# Side-chain substitutions in a minibinder against gastrotropin

The binder covers a surface of gastrotropin (isoform X3, from Neognathae) formed by helices, β-strands and their connecting loops, where aromatic and aliphatic side chains lie among polar and charged ones.

Target sequence: MAFTGKYEFESDENYDDFVKAIGLPSEKVEMGRNCKIVTEVVQNGNDFTWTQHFPGGRTTTNTFTIGKEADMETMGGKKFKATVKMEGGKVVADFPNYHHTAEIAGGKLVELSTASGVTYKRTSKKIA

Starting binder, 64 residues with three helices: NMVKREVQELIDDLMGYVVGYGEEWGELDFLIELRRKVKFEKDEKILEKYKKELERMLKRYFEN

Here is the predicted structure of the unmutated complex.
Amino acid sequence: MAFTGKYEFESDENYDDFVKAIGLPSEKVEMGRNCKIVTEVVQNGNDFTWTQHFPGGRTTTNTFTIGKEADMETMGGKKFKATVKMEGGKVVADFPNYHHTAEIAGGKLVELSTASGVTYKRTSKKIA
Amino acid sequence: NMVKREVQELIDDLMGYVVGYGEEWGELDFLIELRRKVKFEKDEKILEKYKKELERMLKRYFEN
């Protein structure tokens, strides 16, 4: 319930250090800066439907239950299996080279992405 | 090697899109791991396979 809502990208922190840490060449950096993603979450207990709406009208939808292995798909169409966890009120997705958390803070969706020891923060305001 | 450079460029292109999209469900992890594998990969058939997969993935980011 706490995550249910529609959230629009509002601000970020540490983008330049993050893209540098993952080795992104300077000419590729602007493609992803300030991307206005809308994230739609439907939470029913431990069951989540997580939909991302990208500029240009493309969407990606994943369903998962906390603690259970789920079949997932990336925006690029890569299929994989993951177990999403809940830790201290945060939705946590952990991979060998990438760690992601999401939480509701001050009514906003706050997402942290960590790779190569550097953390990137995105804050999205609730619009519905 | 020409194919290796092409694969590395495709990985960089995809990473540029992935970081902007806030992708958290495995694509960035896959790309980081693939970059490591490609660095030491000498087999051109394997590199061509990676190239085709990456080209397909990249198309999904800008097809309407």
């Amino acid at each position: 319930m706490a995550f249910t809502g529609k959230y629009e990208f509002e601000s970020d922190e540490n983008y330049d250090d993050f893209v540098k840490a993952i080795g992104l060449p300077s000419e590729k950096v602007e493609m992803g800066r300030n991307c206005k993603i809308v994230t739609e979450v439907v939470q029913n207990g431990n069951d989540f439907t997580w939909t991302q709406h990208f500029p240009g009208g493309r969407t990606t939808t994943n369903t998962f239950t906390i603690g259970k292995e789920a079949d997932m798909e990336t925006m690029g169409g890569k299929k994989f299996k993951a177990t999403v966890k809940m830790e201290g009120g945060k939705v946590v997705a952990d991979f060998p080279n990438y760690h992601h958390t999401a939480e509701i803070a001050g009514g906003k969706l706050v997402e942290l992405s960590t790779a190569s020891g550097v953390t990137y923060k995105r804050t999205s305001k609730k619009i519905a | 090697n020409m194919v290796k450079r092409e694969v590395q460029e495709l990985i960089d292109d995809l990473m540029g899109y992935v970081v902007g999209y806030g992708e958290e469900w495995g694509e960035l992890d896959f790309l980081i791991e693939l970059r490591r594998k490609v660095k030491f990969e000498k087999d051109e058939k394997i590199l061509e396979k990676y190239k085709k997969e990456l080209e397909r993935m990249l198309k999904r980011y800008f097809e309407n």

All structures and effects here are computed predictions, with no experimental confirmation. Every substitution is in the binder, and each variant is built on and compared with the current lead, the best design so far.

## Gly16→Ala

Q: Gly16, in helix 1, only grazes target Leu24, Lys28, Met31 and Gly32. Would you keep the Gly16→Ala variant or drop it?

A: Keep it; predicted binding improves, making this the current lead. Ala16 rests against target Leu24 and Met31. Its methyl group probably fills a small hydrophobic space, and alanine also favors a helix.

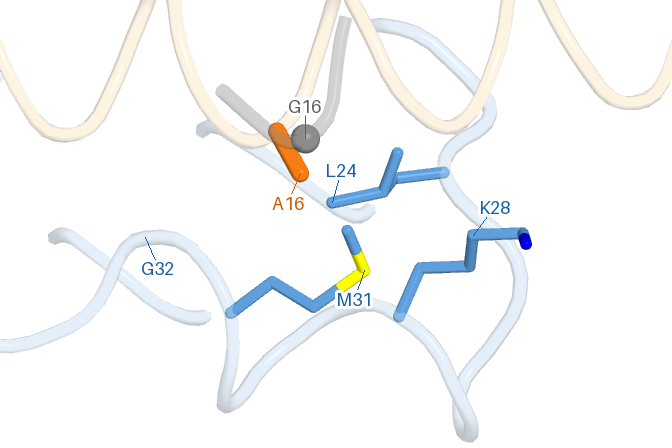
Gly16→Ala, with the old residue gray, the new one orange, and target Leu24, Lys28, Met31 and Gly32 blue. Here and below, any dashes link polar atoms that lie close in one sampled model; the description keeps to bonds found in a majority of the models.

## Val19→Glu and Glu27→Asn

Q: Binder Val19, in helix 1, contacts target Tyr15, Phe18, Val19 and Tyr120. Binder Glu27, in helix 2, hydrogen-bonds to target Thr74 and the Gly76 backbone. What's the likely effect of Val19→Glu with Glu27→Asn?

A: A large predicted loss in binding. Glu19 touches only target Ile22, and Asn27 loses both hydrogen bonds. A charge probably suits the aromatic patch poorly, but either substitution could contribute.

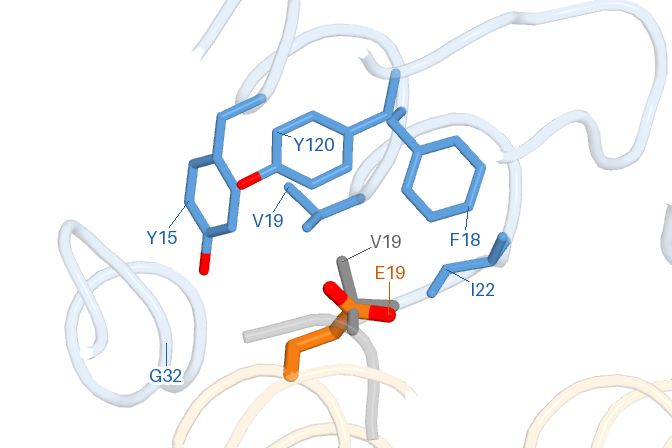
Val19→Glu with target Tyr15, Phe18, Val19, Ile22 and Tyr120.

## Gln8→Glu

Q: Gln8, in helix 1, has no lasting contact with the target. Does Gln8→Glu enhance binding?

A: No, predicted binding is essentially unaltered. Glu8 also stays clear of the target, so its charge presumably finds no partner there.

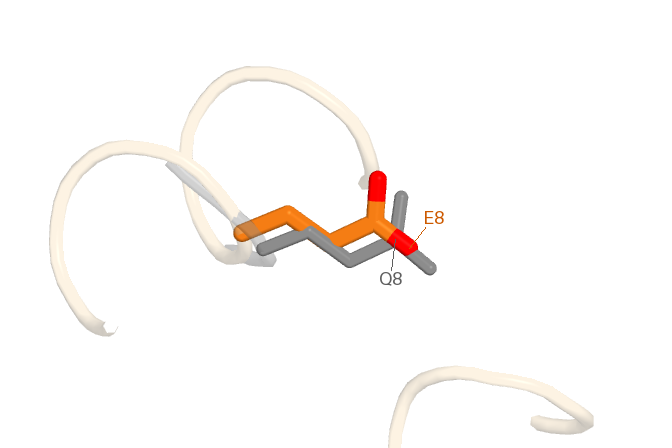
Gln8→Glu, with no target residue near enough to draw.

## Glu48→Lys

Q: Glu48, in helix 3, lies outside the interface. Tighter or looser binding after Glu48→Lys?

A: Neither, really, in the prediction. Lys48 does not engage the target either, which likely explains why reversing the charge matters little.

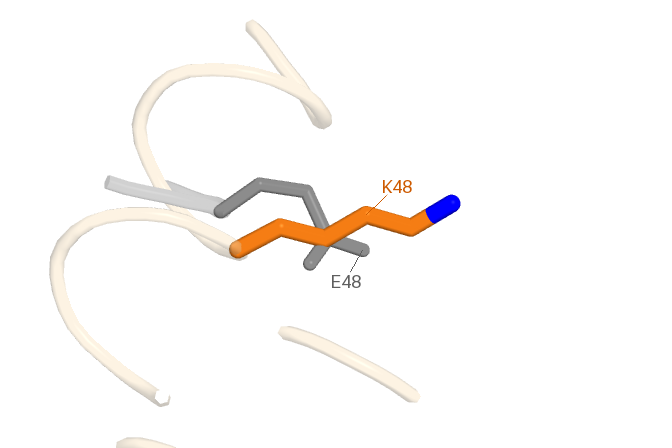
Glu48→Lys, with no target residue within drawing range.

## Glu9→Asp and Val18→Thr

Q: In helix 1, Glu9 forms a salt bridge with target Lys28, while binder Val18 has no regular target partner. Is binding preserved, improved or reduced following Glu9→Asp and Val18→Thr?

A: Improved, as modelled, and both join the current lead. The shorter Asp9 keeps the salt bridge, and Thr18 stays off the target. Elsewhere, binder Glu23 gains a hydrogen bond to the target Met75 backbone. The local contacts do not explain the gain, and neither substitution can be credited alone.

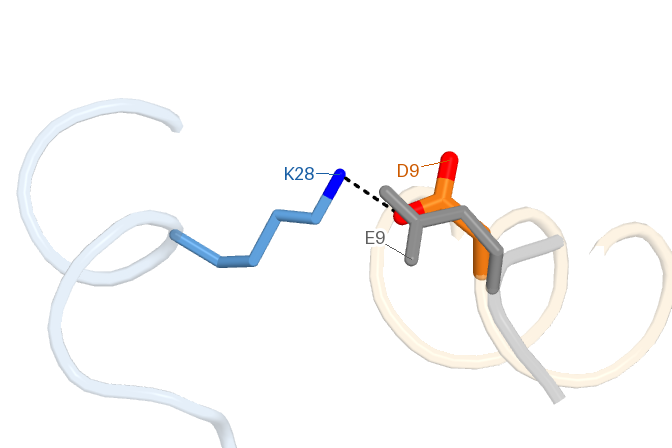
Glu9→Asp with target Lys28.

## Trp25→Val

Q: Trp25, in the loop between helices 1 and 2, nestles against target Trp50, Asn62, Phe64 and Met72. Would you keep Trp25→Val or drop it?

A: Drop it; predicted binding suffers badly. Val25 touches target Phe80 and Phe95 instead. Valine is probably too small to span the strand surface that the indole ring covers.

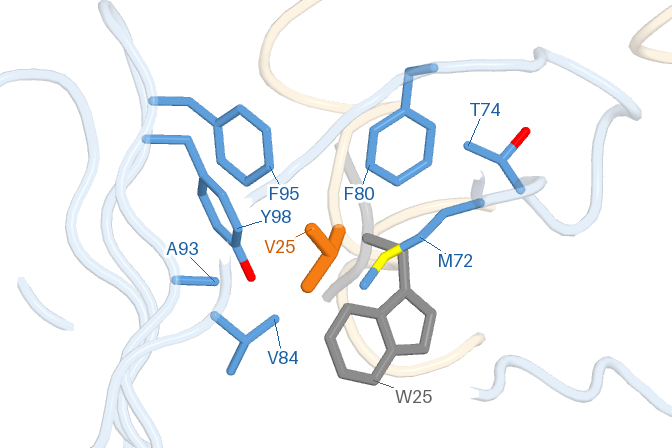
Trp25→Val with target Met72, Thr74, Phe80, Phe95 and Tyr98.

## Trp25→Thr and Met57→Leu

Q: Trp25 lies against that same group around target Trp50, and binder Met57, in helix 3, touches target Gly76. What's the likely effect of Trp25→Thr with Met57→Leu?

A: A large loss in computed binding. Thr25 meets only target Thr74 and Phe80, while Leu57 reaches target Gly76, Gly77 and Lys78. Given the valine result, the missing ring is the likely cause, though leucine's own effect is unknown.

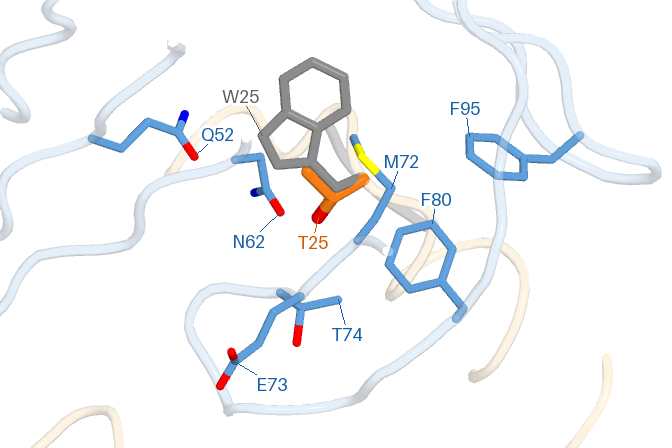
Trp25→Thr with target Asn62, Met72, Thr74, Phe80 and Phe95.

## Gly26→Tyr

Q: Gly26, in the same loop, brushes target Thr74, Phe80 and Phe95. Does Gly26→Tyr enhance binding?

A: No, predicted binding is about the same, so glycine stays. Tyr26 presses against all three and target Lys78. There appears to be room for a ring, but added contact need not bring a gain.

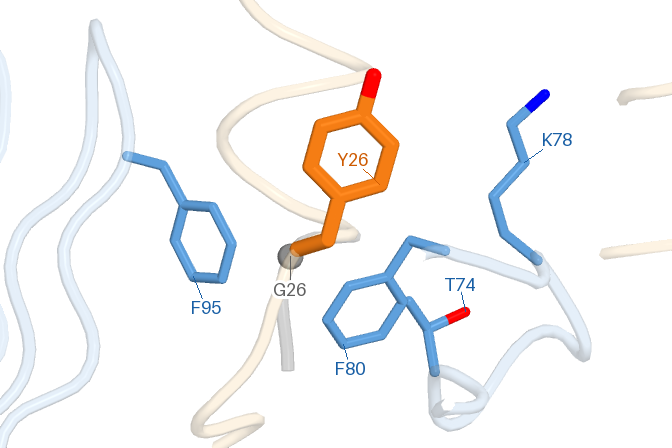
Gly26→Tyr with target Thr74, Lys78, Phe80 and Phe95.

## Asp13→Glu

Q: Asp13, in helix 1, forms a salt bridge with target Lys28 and touches target Met31. Tighter or looser binding after Asp13→Glu?

A: Neither, as modelled. Glu13 keeps the methionine contact but loses the bridge. That may matter little because binder Asp9 pairs with the same lysine.

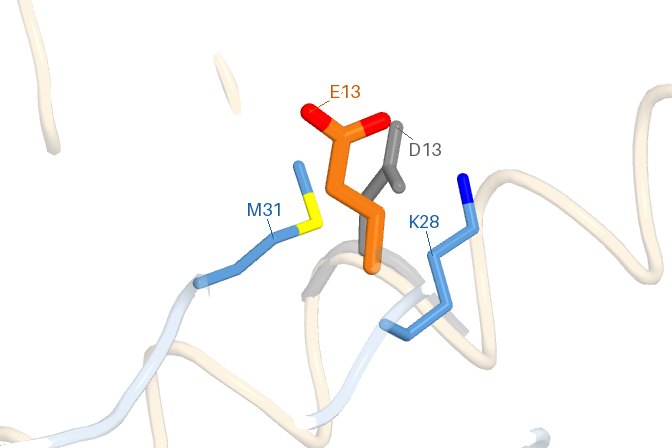
Asp13→Glu with target Lys28 and Met31.

## Glu24→Pro and Glu27→Asn

Q: Loop residue Glu24 hydrogen-bonds to target Trp50 and Gln52, touches target His100 and sits near the like charge of target Glu111. Binder Glu27 hydrogen-bonds to target Thr74 and Gly76. Is binding preserved, improved or reduced following Glu24→Pro and Glu27→Asn?

A: Preserved, in the prediction, and the current lead stands. Pro24 touches target His100 and Asn27 touches target Thr74, both without hydrogen bonds. Relief of charge repulsion may offset the lost bonds.

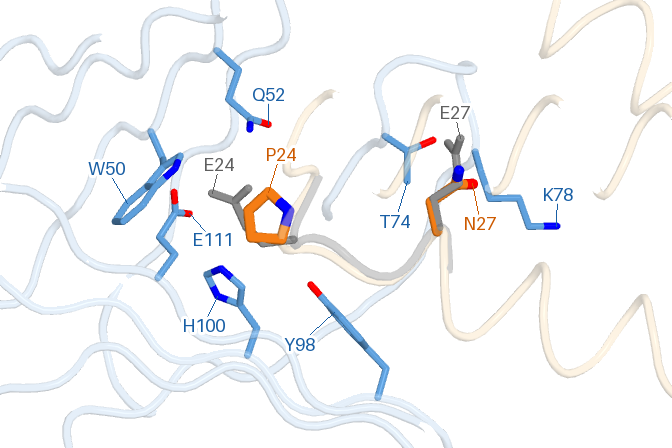
Glu24→Pro and Glu27→Asn with target Trp50, Gln52, Thr74, His100 and Glu111.

## Gly20→Trp

Q: Gly20, in helix 1, hydrogen-bonds through its backbone to target Arg122. Would you keep Gly20→Trp or drop it?

A: Drop it; computed binding falls sharply. Trp20 contacts target Gly32 and Cys35, and the backbone bond disappears. The bulky ring probably keeps the helix from sitting close.

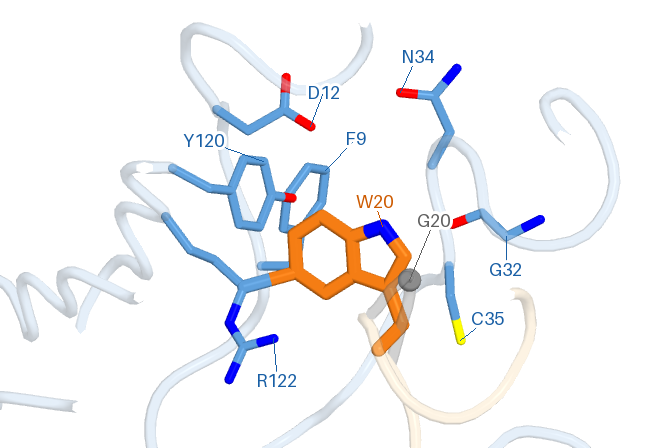
Gly20→Trp with target Gly32, Cys35, Tyr120 and Arg122.

## Val19→Ala and Leu28→Lys

Q: Binder Val19 sits in the patch around target Tyr15, and Leu28, in helix 2, contacts target Phe18 and Tyr98. What's the likely effect of Val19→Ala with Leu28→Lys?

A: No real change is predicted, and neither is carried forward. Ala19 only skims the patch, while binder Lys28 keeps both aromatic contacts, probably through its hydrocarbon stem. Valine's full packing seems dispensable in this pairing.

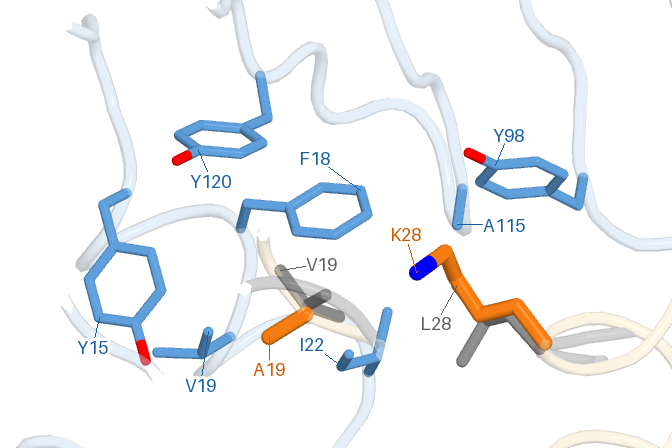
Val19→Ala and Leu28→Lys with target Tyr15, Phe18, Val19, Tyr98 and Tyr120.

## Gly20→Ile

Q: Gly20 offers its backbone to target Arg122. Does Gly20→Ile, which adds a branched aliphatic side chain, enhance binding?

A: No, it greatly reduces predicted binding. Ile20 meets target Met31, Gly32 and Cys35 but loses the arginine bond. Two differently shaped side chains now share this result, suggesting that bulk is the problem.

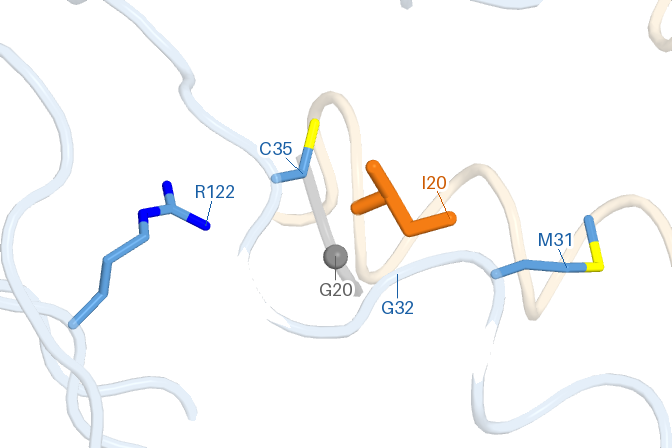
Gly20→Ile with target Met31, Gly32, Cys35 and Arg122.

## Arg35→Gln

Q: Arg35, in helix 2, hydrogen-bonds to the target Ile22 backbone and touches target Gly23. Tighter or looser binding after Arg35→Gln?

A: Neither is predicted, so arginine stays. Gln35 gives up the glycine contact but keeps the hydrogen bond, suggesting that a neutral donor suffices.

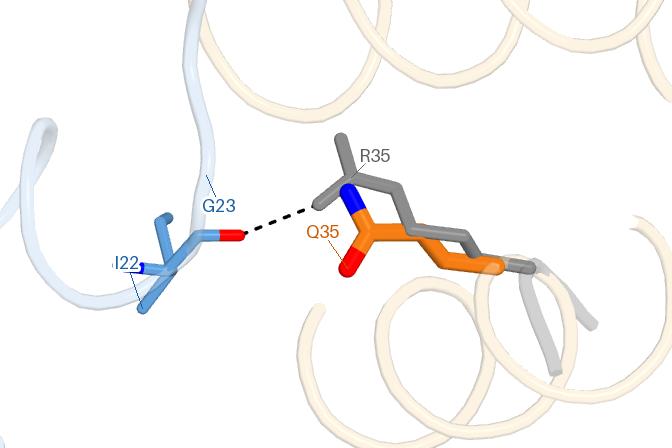
Arg35→Gln with target Ile22 and Gly23.

## Glu24→Pro

Q: Glu24 bonds to target Trp50 and Gln52 while lying near target Glu111. Is binding preserved, improved or reduced following Glu24→Pro alone?

A: Improved, as computed, and this becomes the current lead. Pro24 rests on target Gln52 and His100. Removing the repulsion, and perhaps stiffening the loop, seems to outweigh the lost hydrogen bonds. The earlier proline variant differs only by Glu27→Asn, which therefore appears to cancel the gain.

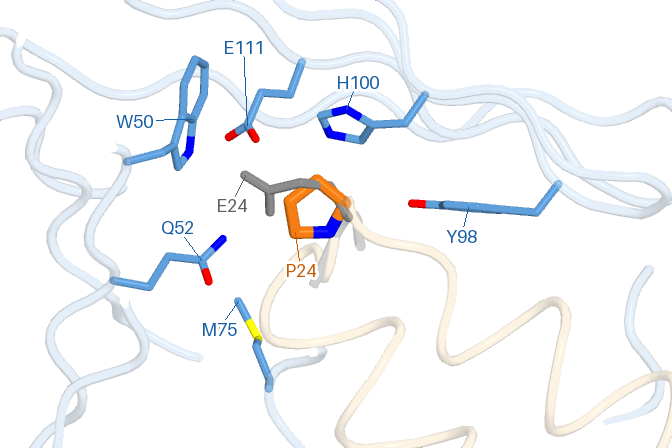
Glu24→Pro with target Trp50, Gln52, His100 and Glu111.

## Glu6→Gln and Glu27→Asn

Q: Glu6, in helix 1, makes no sustained target contact, whereas Glu27 bonds to target Thr74 and Gly76. Would you keep Glu6→Gln with Glu27→Asn or drop it?

A: Drop it; predicted binding suffers. Gln6 remains off the interface, and Asn27 again touches target Thr74 without either hydrogen bond. The shorter, neutral asparagine is the likelier cause, consistent with the proline comparison.

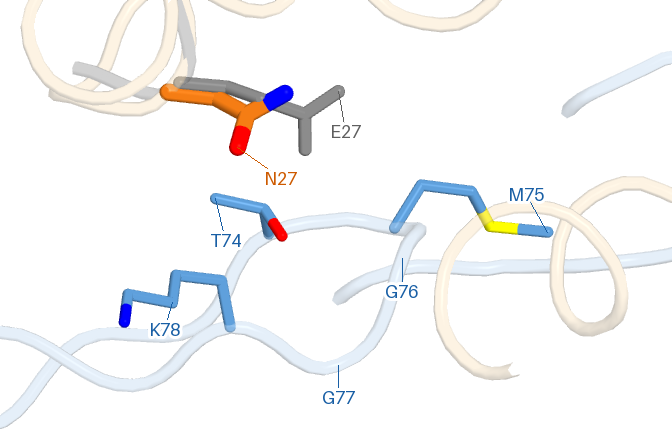
Glu27→Asn with target Thr74, Met75, Gly76, Gly77 and Lys78.

## Glu23→Gly and Arg36→Lys

Q: Loop residue Glu23 lies against target Thr74 and Met75, hydrogen-bonding to the latter's backbone and, through its own backbone, to target Tyr98. Binder Arg36, in helix 2, hydrogen-bonds to target Asn97. Does Glu23→Gly with Arg36→Lys enhance binding?

A: No, it reduces modelled binding. Lys36 keeps its bond, but Gly23 retains only a faint contact with target Tyr98. Lost contacts and a floppier loop plausibly explain the decline, though the substitutions are not tested separately.

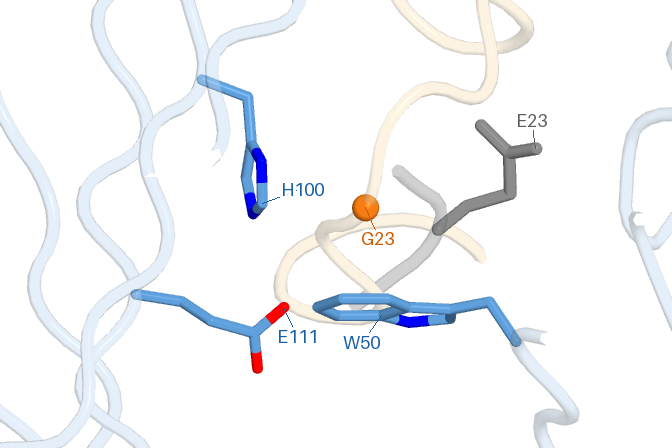
Glu23→Gly, with the old binder overlaid on the new pose, near target Trp50, His100 and Glu111.

## The resulting design

The best design carries Glu9→Asp, Gly16→Ala, Val18→Thr and Glu24→Pro. It is predicted to bind far better than the starting binder, and its interface is modelled with confidence.

Final sequence: NMVKREVQDLIDDLMAYTVGYGEPWGELDFLIELRRKVKFEKDEKILEKYKKELERMLKRYFEN

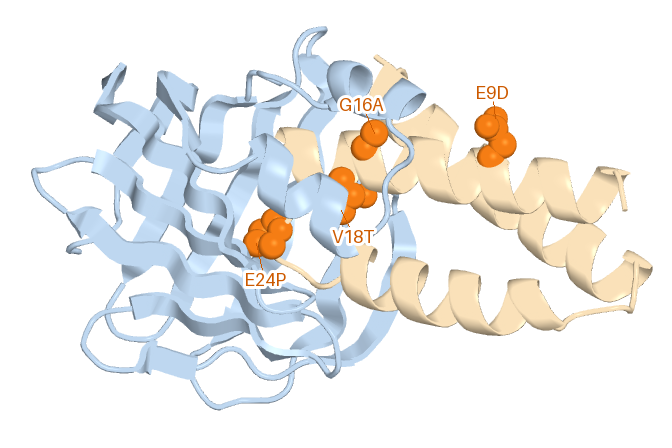
The whole final complex, with the target pale blue, the binder pale orange and side chains that differ from the start as orange spheres.

## What this target wants from a binder

The predictions favor a close fit from the end of binder helix 1 through the start of helix 2. They prefer alanine to glycine at position 16, glycine at 20 with its backbone bonded to target Arg122, and proline to glutamate at 24, near target Glu111. They also favor the large ring of binder Trp25 against the target's strands, and hydrogen-bonding glutamates at 27 and probably 23, beside target Thr74 to Gly76.

Around this core, the modelled binder pairs Asp9 and Asp13 with target Lys28 and offers hydrogen-bond donors at 35 and 36. Binder positions 8, 13, 26, 35 and 48 tolerate the substitutions tried without a predicted gain, as do alanine at 19 and lysine at 28 together.

The predictions argue against bulk at binder position 20, a small side chain at 25 and asparagine at 27. With less certainty, since each comes with a second substitution, they also disfavor an acid at 19 and glycine at 23.